The target is a MaoC-like domain-containing protein from Streptomyces, and the sequence used here may be only one domain of it. Proteins of this family typically adopt the "hot dog" fold, in which a sheet wraps around a long helix. The binder is a minibinder of 65 residues. Every structure described below is modelled, and every rise, fall or level result is likewise a computational estimate; whether any of these designs really binds is unknown.

Target sequence: MGAVKYWEDLAHAPVRRFGPVVFGSALLDQLLDLMGEKHPVHDSDDFARGTDRRRRIVPGGFIHSITSGWVVQHGSPAAVVGMRRLGWDFVRPLYPDTPFWFTTATDRAEEIDDRIGLVETTRRVFDENDRTYAIGRMSVVLLRHAAQRNAATGRVQ

Starting binder, the first working design: MRKVLRVTLRSYDKDGNPGEPIVLVADNEDEAAQAIALLLLYVAARPEIASFLIEVEEVDEGDAN

Co-folded model of the target and the binder:
């Protein structure tokens, strides 16, 4: 885990690549049991009809959390003030026990004021053949490093 | 006037049909982060969702739904 990143660091960050990531089927089973929810793919159409779709998938809603946790563990946390937009498109089903990779890219950075700035990023989830499974887009407000230095010195203009 | 954070989830299936919007109100950034985490669990529980967008907007308390 690296040093905390501030707005200035992410505003100029190169594209970063992470992985391989594997989400285990045993963990998926535990999470579905804890949620008390019978997943439609498990219980309904696929089981009753005996289709190839009986293979469990990683729920799309888990993808943001899995990749964000990975960045914290294998990269650097960011000095986040708050999220402003978080969207994902799930274009292919992602299966457990199968490795995937993802990239992070800064699309735009904007100063808000002396203390904070906005960063817009794209996260792409893909397999070993570069086939895209999901695309996430985020707008995040971060602390600026310069504001932390100015506050520490007590200098005011 | 008291400011709060309105957290809105909009979701769509593979054919572009919208789901029911969900609106949550958070008193601060920590609560907004908690709301987002719970909305991600909601999305996870609904495999028909092919895309979603969560937006966080600062609003006057009287205008939050």

The site on the target has two parts. One is the strand from V81 to F90, which offers backbone for pairing along with a mix of side chains: apolar M83 and L86, aromatic W88 and F90, basic R84 and R85, and acidic D89. The other is a mostly apolar patch beside it, formed by M35, P59, G61, F62 and H64.

The binder meets this site with helix 1 and strand 3. Strand 3 pairs with the target strand through backbone hydrogen bonds from A50, F52, I54 and V56 to the target's F90, W88, L86 and R84. Between them, S51 rests against D89, L53 lies against R85, and E55 forms a salt bridge with R85. On helix 1, E29 forms a salt bridge with R84, I36 covers M83, L40 reaches H64 and L86, and V43 and A44 sit over the patch around G61.

Trial 1 makes two substitutions on strand 3, F52→A and E55→D. The predicted outcome of the pair is a large loss of binding to the target. In the working design, the binder's F52 lies against L86, W88 and F90; A52 keeps only its backbone hydrogen bond to W88. D55 keeps the salt bridge with R85 but loses the packing against it. V43 gains a contact with F90, and S51 now hydrogen-bonds to D89, neither of which makes up the difference. Alanine is probably too small to cover the target's aromatic residues, though the two substitutions are not separated. The working design stays as it was.

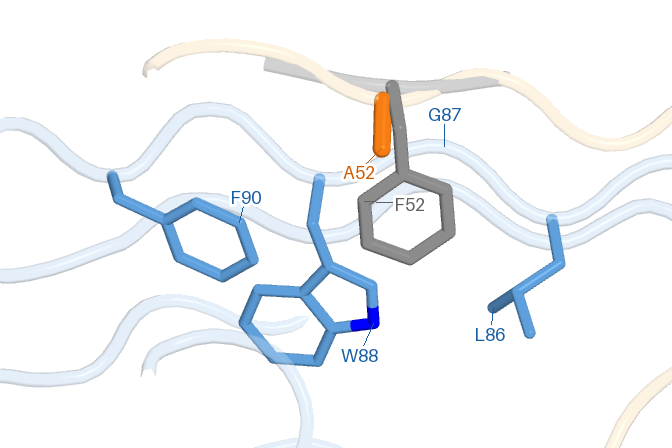
F52→A beside the target's L86, G87, W88 and F90, with the old side chain in gray, the new one in orange and the target's residues in blue. The close-ups each come from a single predicted structure, whose polar contacts are dashed; the text follows the consensus of the predictions, so the two can differ.

Trial 2 pairs E29→Q on helix 1 with V56→T on strand 3. Predicted affinity for the target after E29→Q and V56→T: reduced. E29 starts out against V81 and in a salt bridge with R84, while Q29 makes only light contact with V81, G82 and M83. T56 keeps its backbone hydrogen bond to R84 and its side chain adds one to the backbone of M83, but the apolar packing of V56 on M83 and R84 is gone. A likely factor is charge, since neutral glutamine cannot form a salt bridge with R84. The working design is unchanged.

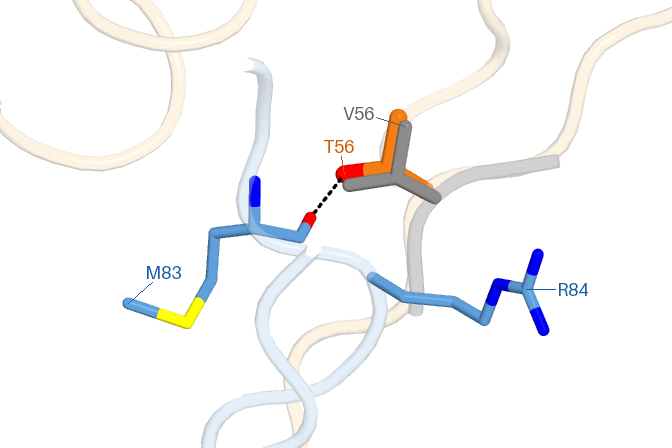
V56→T beside the target's M83 and R84.

Trial 3 combines L41→E on helix 1 with F52→M on strand 3. It seems that the double variant binds the target far less strongly than the working design, by prediction. L41 begins in light contact with M35 and F62, and F52 in its place over L86, W88 and F90. The model finds no reliable placement for the variant, so there are no new contacts to compare. One plausible reason is that glutamate brings a charge to an apolar part of the target, but methionine's share cannot be told apart. The working design carries on.

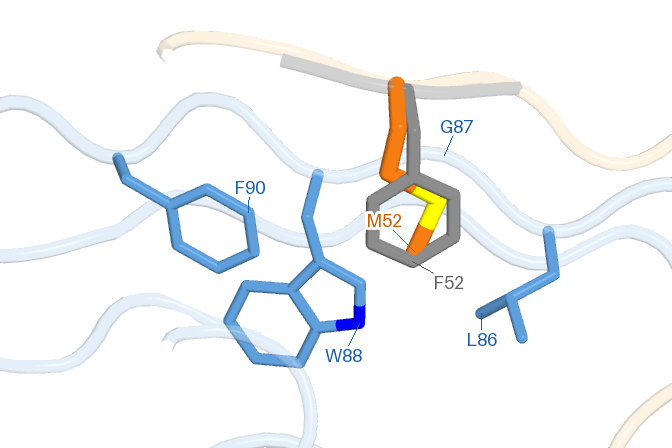
F52→M beside the target's L86, G87, W88 and F90.

Trial 4 changes two neighbors on strand 3, A50→L and S51→F. For this variant, predicted affinity for the target relative to the working design falls steeply. A50 contributes a backbone hydrogen bond to F90, and S51 sits against D89. Once again the variant has no trustworthy placement. Phenylalanine is large and apolar, which probably suits a spot facing the acidic D89 poorly; the trial does not show whether L50 also does harm. The working design is kept.

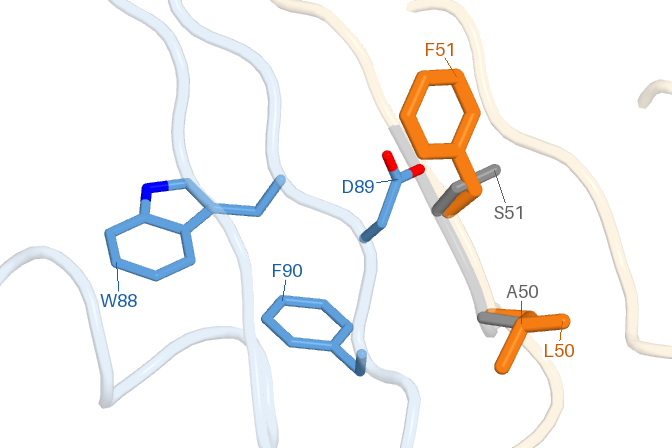
S51→F and A50→L near the target's W88, D89 and F90, with the variant laid onto the earlier design's pose.

Trial 5 returns to the positions of trial 1 with F52→W and E55→D. The predicted outcome is a large loss of binding to the target. Tryptophan is aromatic like the phenylalanine it replaces, yet the model cannot place the variant with confidence, so the fate of the contacts with L86, W88, F90 and R85 is unknown. Tryptophan's extra size may be more than the space at position 52 allows. The working design does not change.

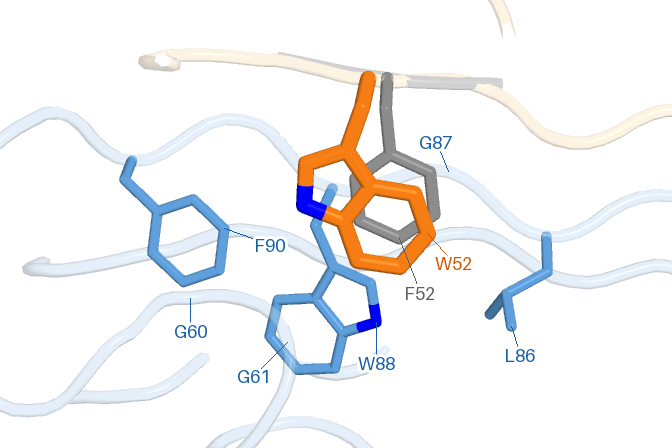
F52→W beside the target's G60, G61, L86, G87, W88 and F90.

Trial 6 tests I36→L on helix 1 and E55→L on strand 3. Predicted affinity for the target after I36→L and E55→L: reduced. L36 still covers M83 and adds a contact with L86. L55 still lies against R85, but the salt bridge is lost. The missing negative charge opposite R85 is the likelier cause, as position 36 loses no contact. The working design stands.

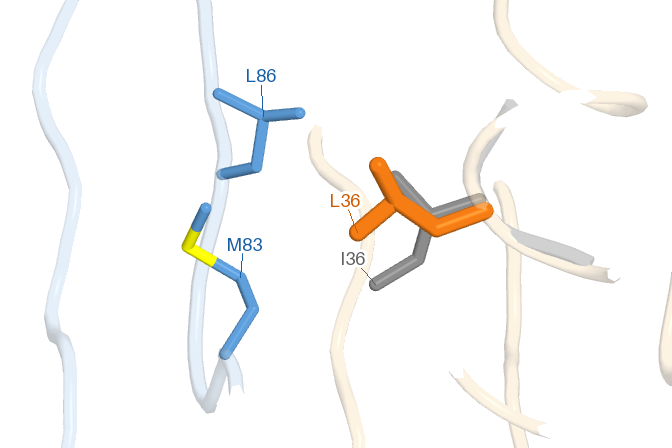
I36→L beside the target's M83 and L86.

Trial 7 makes three substitutions: I36→Y on helix 1, with S51→H and E55→S on strand 3. It seems, from the prediction, that this variant binds the target far less strongly than the working design. The original residues cover M83, rest against D89 and pair with R85, respectively. No dependable placement emerges for the variant. Serine has no charge to offer R85, which may contribute, but three simultaneous changes leave the blame unassigned. The working design remains.

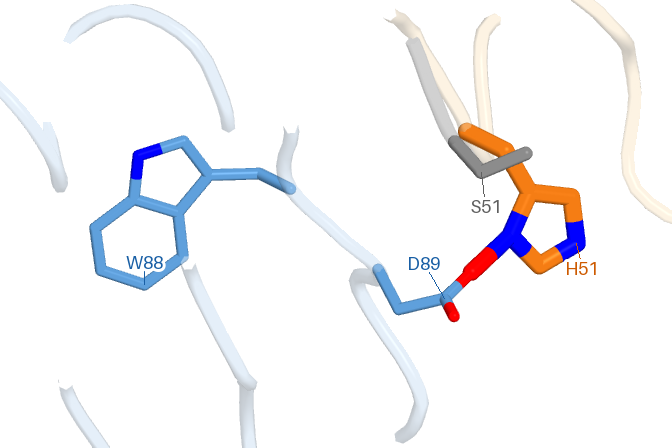
S51→H beside the target's W88 and D89.

Trial 8 joins L41→P on helix 1 to F52→V on strand 3. For this variant, predicted affinity for the target relative to the working design drops by a wide margin. L41 touches M35 and F62 only lightly, whereas F52 spans L86, W88 and F90. The model is again unsure where the variant sits. Valine is smaller than phenylalanine and not aromatic, so it probably covers those residues less well; what proline does on the helix is not isolated. The working design is retained.

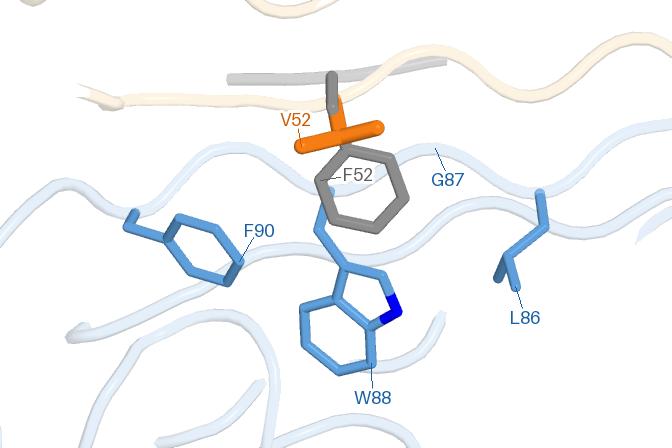
F52→V near the target's L86, G87, W88 and F90, with the variant laid onto the earlier design's pose.

Trial 9 alters three strand 3 residues, S51→P, F52→W and E55→Y. The predicted outcome is a large loss of binding to the target. These positions normally meet D89, the L86, W88 and F90 group, and R85. The variant's placement is too uncertain to read contacts from. Tyrosine cannot supply the negative charge that E55 presents to R85, one possible reason among several. The working design is still the starting one.

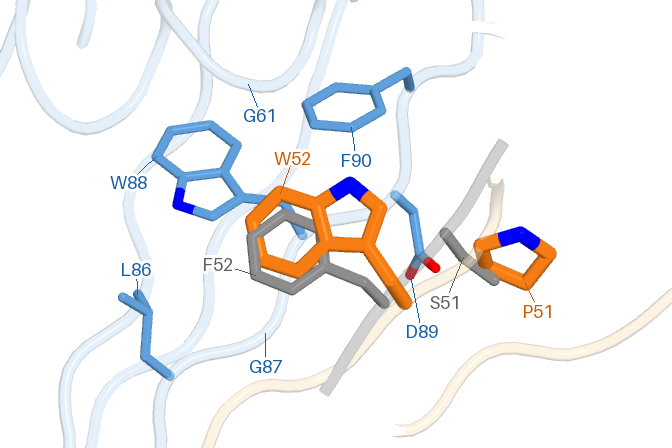
F52→W and S51→P near the target's G61, L86, G87, W88, D89 and F90, with the variant laid onto the earlier design's pose.

Trial 10 pairs R46→H, in a loop, with A50→L on strand 3. Predicted affinity for the target after R46→H and A50→L: improved. Residue 46 has no steady contact with the target before or after, and L50 keeps the backbone hydrogen bond to F90. The one visible shift is at S51, which trades packing against D89 for a hydrogen bond to it. That hardly explains the gain, and the two substitutions are not separated. L50 also appears in trial 4, so its effect seems to depend on what accompanies it. This variant, with H46 and L50, becomes the working design.

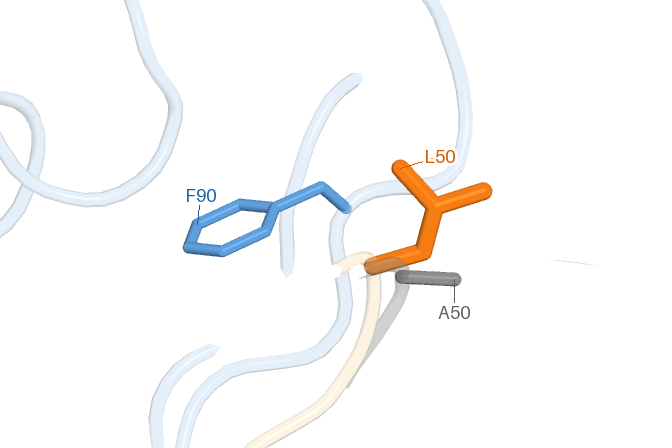
A50→L beside the target's F90.

Trial 11 brings I22→V on strand 2, A33→S on helix 1 and L50→K on strand 3. It seems that this variant binds the target less strongly than the new working design, by prediction. Neither residue 22 nor residue 33 steadily touches the target in either version, and K50 keeps the backbone hydrogen bond to F90. The contacts therefore do not explain the loss. The working design keeps L50.

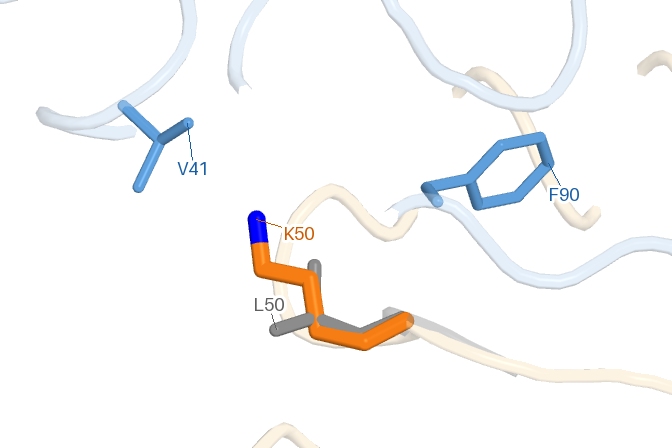
L50→K beside the target's V41 and F90.

Trial 12 substitutes L40→R and A44→S on helix 1 and S51→N on strand 3. For this variant, predicted affinity for the target relative to the working design falls sharply. L40 had covered H64 and L86, A44 had sat against G61 and F62, and S51 had hydrogen-bonded to D89. In the variant the binder settles differently on the target, and none of the three new residues holds a steady contact. Placing polar side chains where leucine and alanine met a largely apolar surface probably weakens that side of the interface. The working design is unaltered.

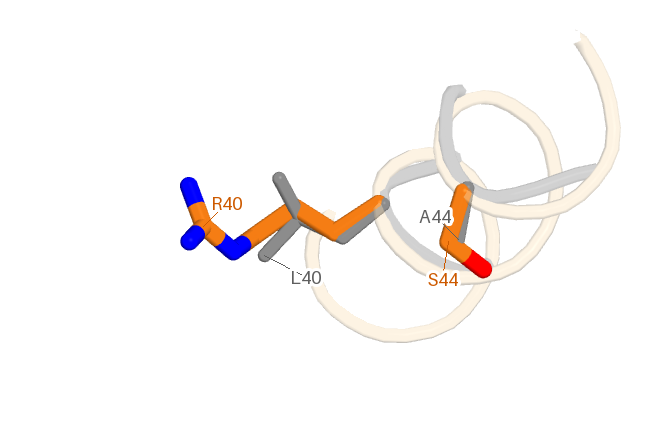
A44→S and L40→R, with the old binder laid onto the new pose and no target residue close enough to be drawn.

Trial 13 combines V23→I on strand 2, A35→N on helix 1 and L50→K on strand 3. The predicted outcome is a large gain in binding to the target. Residues 23 and 35 make no steady contact before or after, and K50 keeps the backbone hydrogen bond to F90. The new contacts come from unchanged residues: L41 now packs against M35, and V43 reaches F90. This added apolar contact may be part of the gain. Lysine cannot take the credit alone, because the same L50→K came with a loss in trial 11 in other company. The variant, carrying I23, N35, H46 and K50, is the new working design.

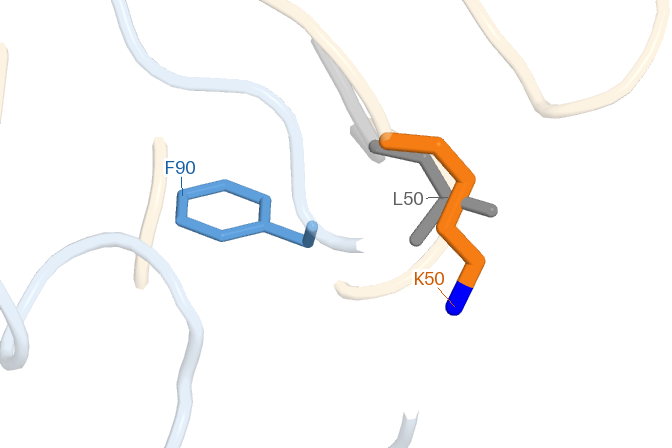
L50→K beside the target's F90.

Trial 14 changes two loop residues, H46→N and E48→D. Predicted affinity for the target after H46→N and E48→D: about unchanged. Neither position steadily touches the target in either version, which fits the level result. S51 exchanges its hydrogen bond to D89 for packing against it, with no clear effect. The working design keeps H46 and E48.

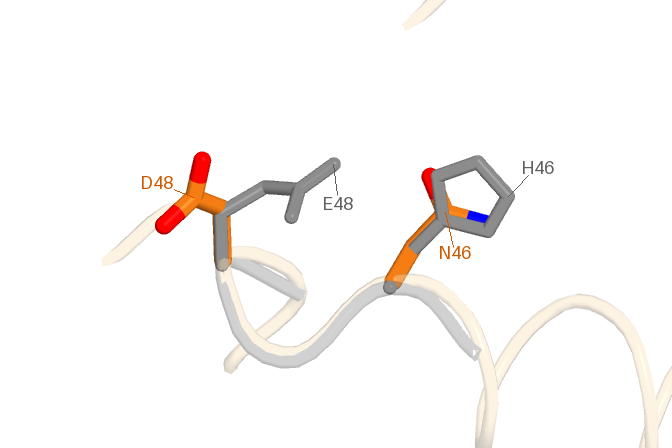
H46→N and E48→D, with no target residue close enough to be drawn.

Trial 15 places two aromatic residues on helix 1, E29→Y and V43→W. It seems that this variant binds the target far less strongly than the working design, by prediction. Y29 packs on V81 and G82 but gives up the salt bridge with R84. W43 loses the contacts V43 made with G61 and F90. L40 picks up G61, and S51 packs on D89 instead of hydrogen-bonding to it. Tryptophan is probably too bulky for the place valine fills, though the lost charge at 29 may matter as well. The working design holds.

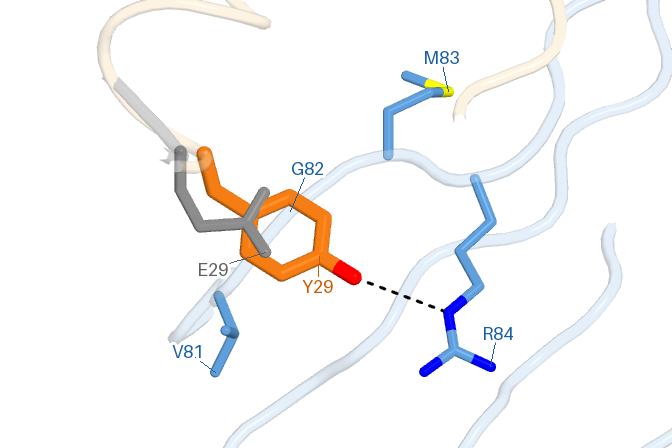
E29→Y beside the target's V81, G82, M83 and R84.

Trial 16 makes S51→V and V56→W on strand 3. For this variant, predicted affinity for the target relative to the working design falls by a large amount. V51 packs on D89 but no longer hydrogen-bonds to it. W56 gains contacts: it keeps M83, R84 and the backbone hydrogen bond, touches G82, and its side chain hydrogen-bonds to the backbone of M83. Meanwhile, I36 loses M83 and V43 loses F90. The large tryptophan may displace the helix's own contacts, a reminder that more contact at one position can cost others. The working design is not replaced.

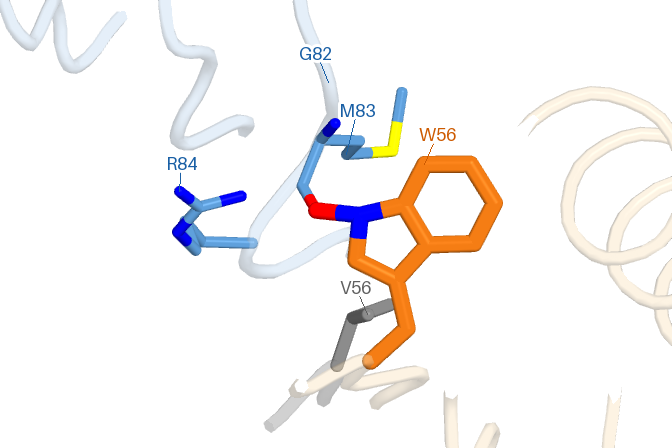
V56→W beside the target's G82, M83 and R84.

The best design overall is the one from trial 13, predicted to bind far more strongly than the start. It differs from the start by V23→I, A35→N, R46→H and A50→K.

Best design: MRKVLRVTLRSYDKDGNPGEPIILVADNEDEAAQNIALLLLYVAAHPEIKSFLIEVEEVDEGDAN

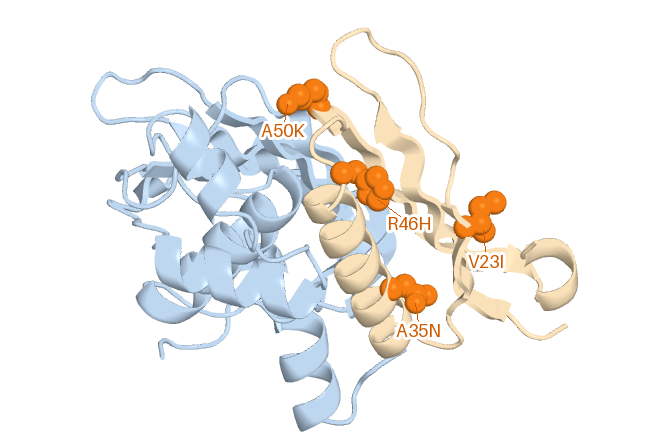
The whole final complex, with the target in pale blue, the binder in pale orange, and the side chains that differ from the start as orange spheres.

The predictions favor a binder that pairs strand 3 with the target's strand and lays an apolar helix face beside it. At position 52 they favor phenylalanine over L86, W88 and F90: alanine, valine, methionine and tryptophan all came with large losses, though always alongside other substitutions. Glutamate looks best at 55, facing R85, and at 29, facing R84. Every variant lacking either charge fared worse, and even aspartate at 55, which can keep the salt bridge, appeared only in losing pairs.

Position 51, next to D89, favors small, polar serine; phenylalanine, histidine, proline, asparagine and valine all sat in variants with large losses. At 56, valine is preferred to threonine or tryptophan, again with partners involved. On the helix, the predictions favor modest apolar residues: I36 on M83, L40 on L86, L41 on M35, V43 on G61 and F90, and A44 on G61 and F62. Charged or polar side chains at 40, 41 and 44, and a bulky one at 43, are best avoided, although no trial tests them singly.

Position 50 is more open, since alanine, leucine and lysine can all keep the backbone hydrogen bond to F90, and the result depends on the accompanying substitutions. The loop at 46 and 48 tolerates at least some change. Finally, the gains came with substitutions that mostly lie away from the target or leave its contacts intact, so the predictions favor keeping the core contacts and exploring around them, in combinations small enough to tell apart.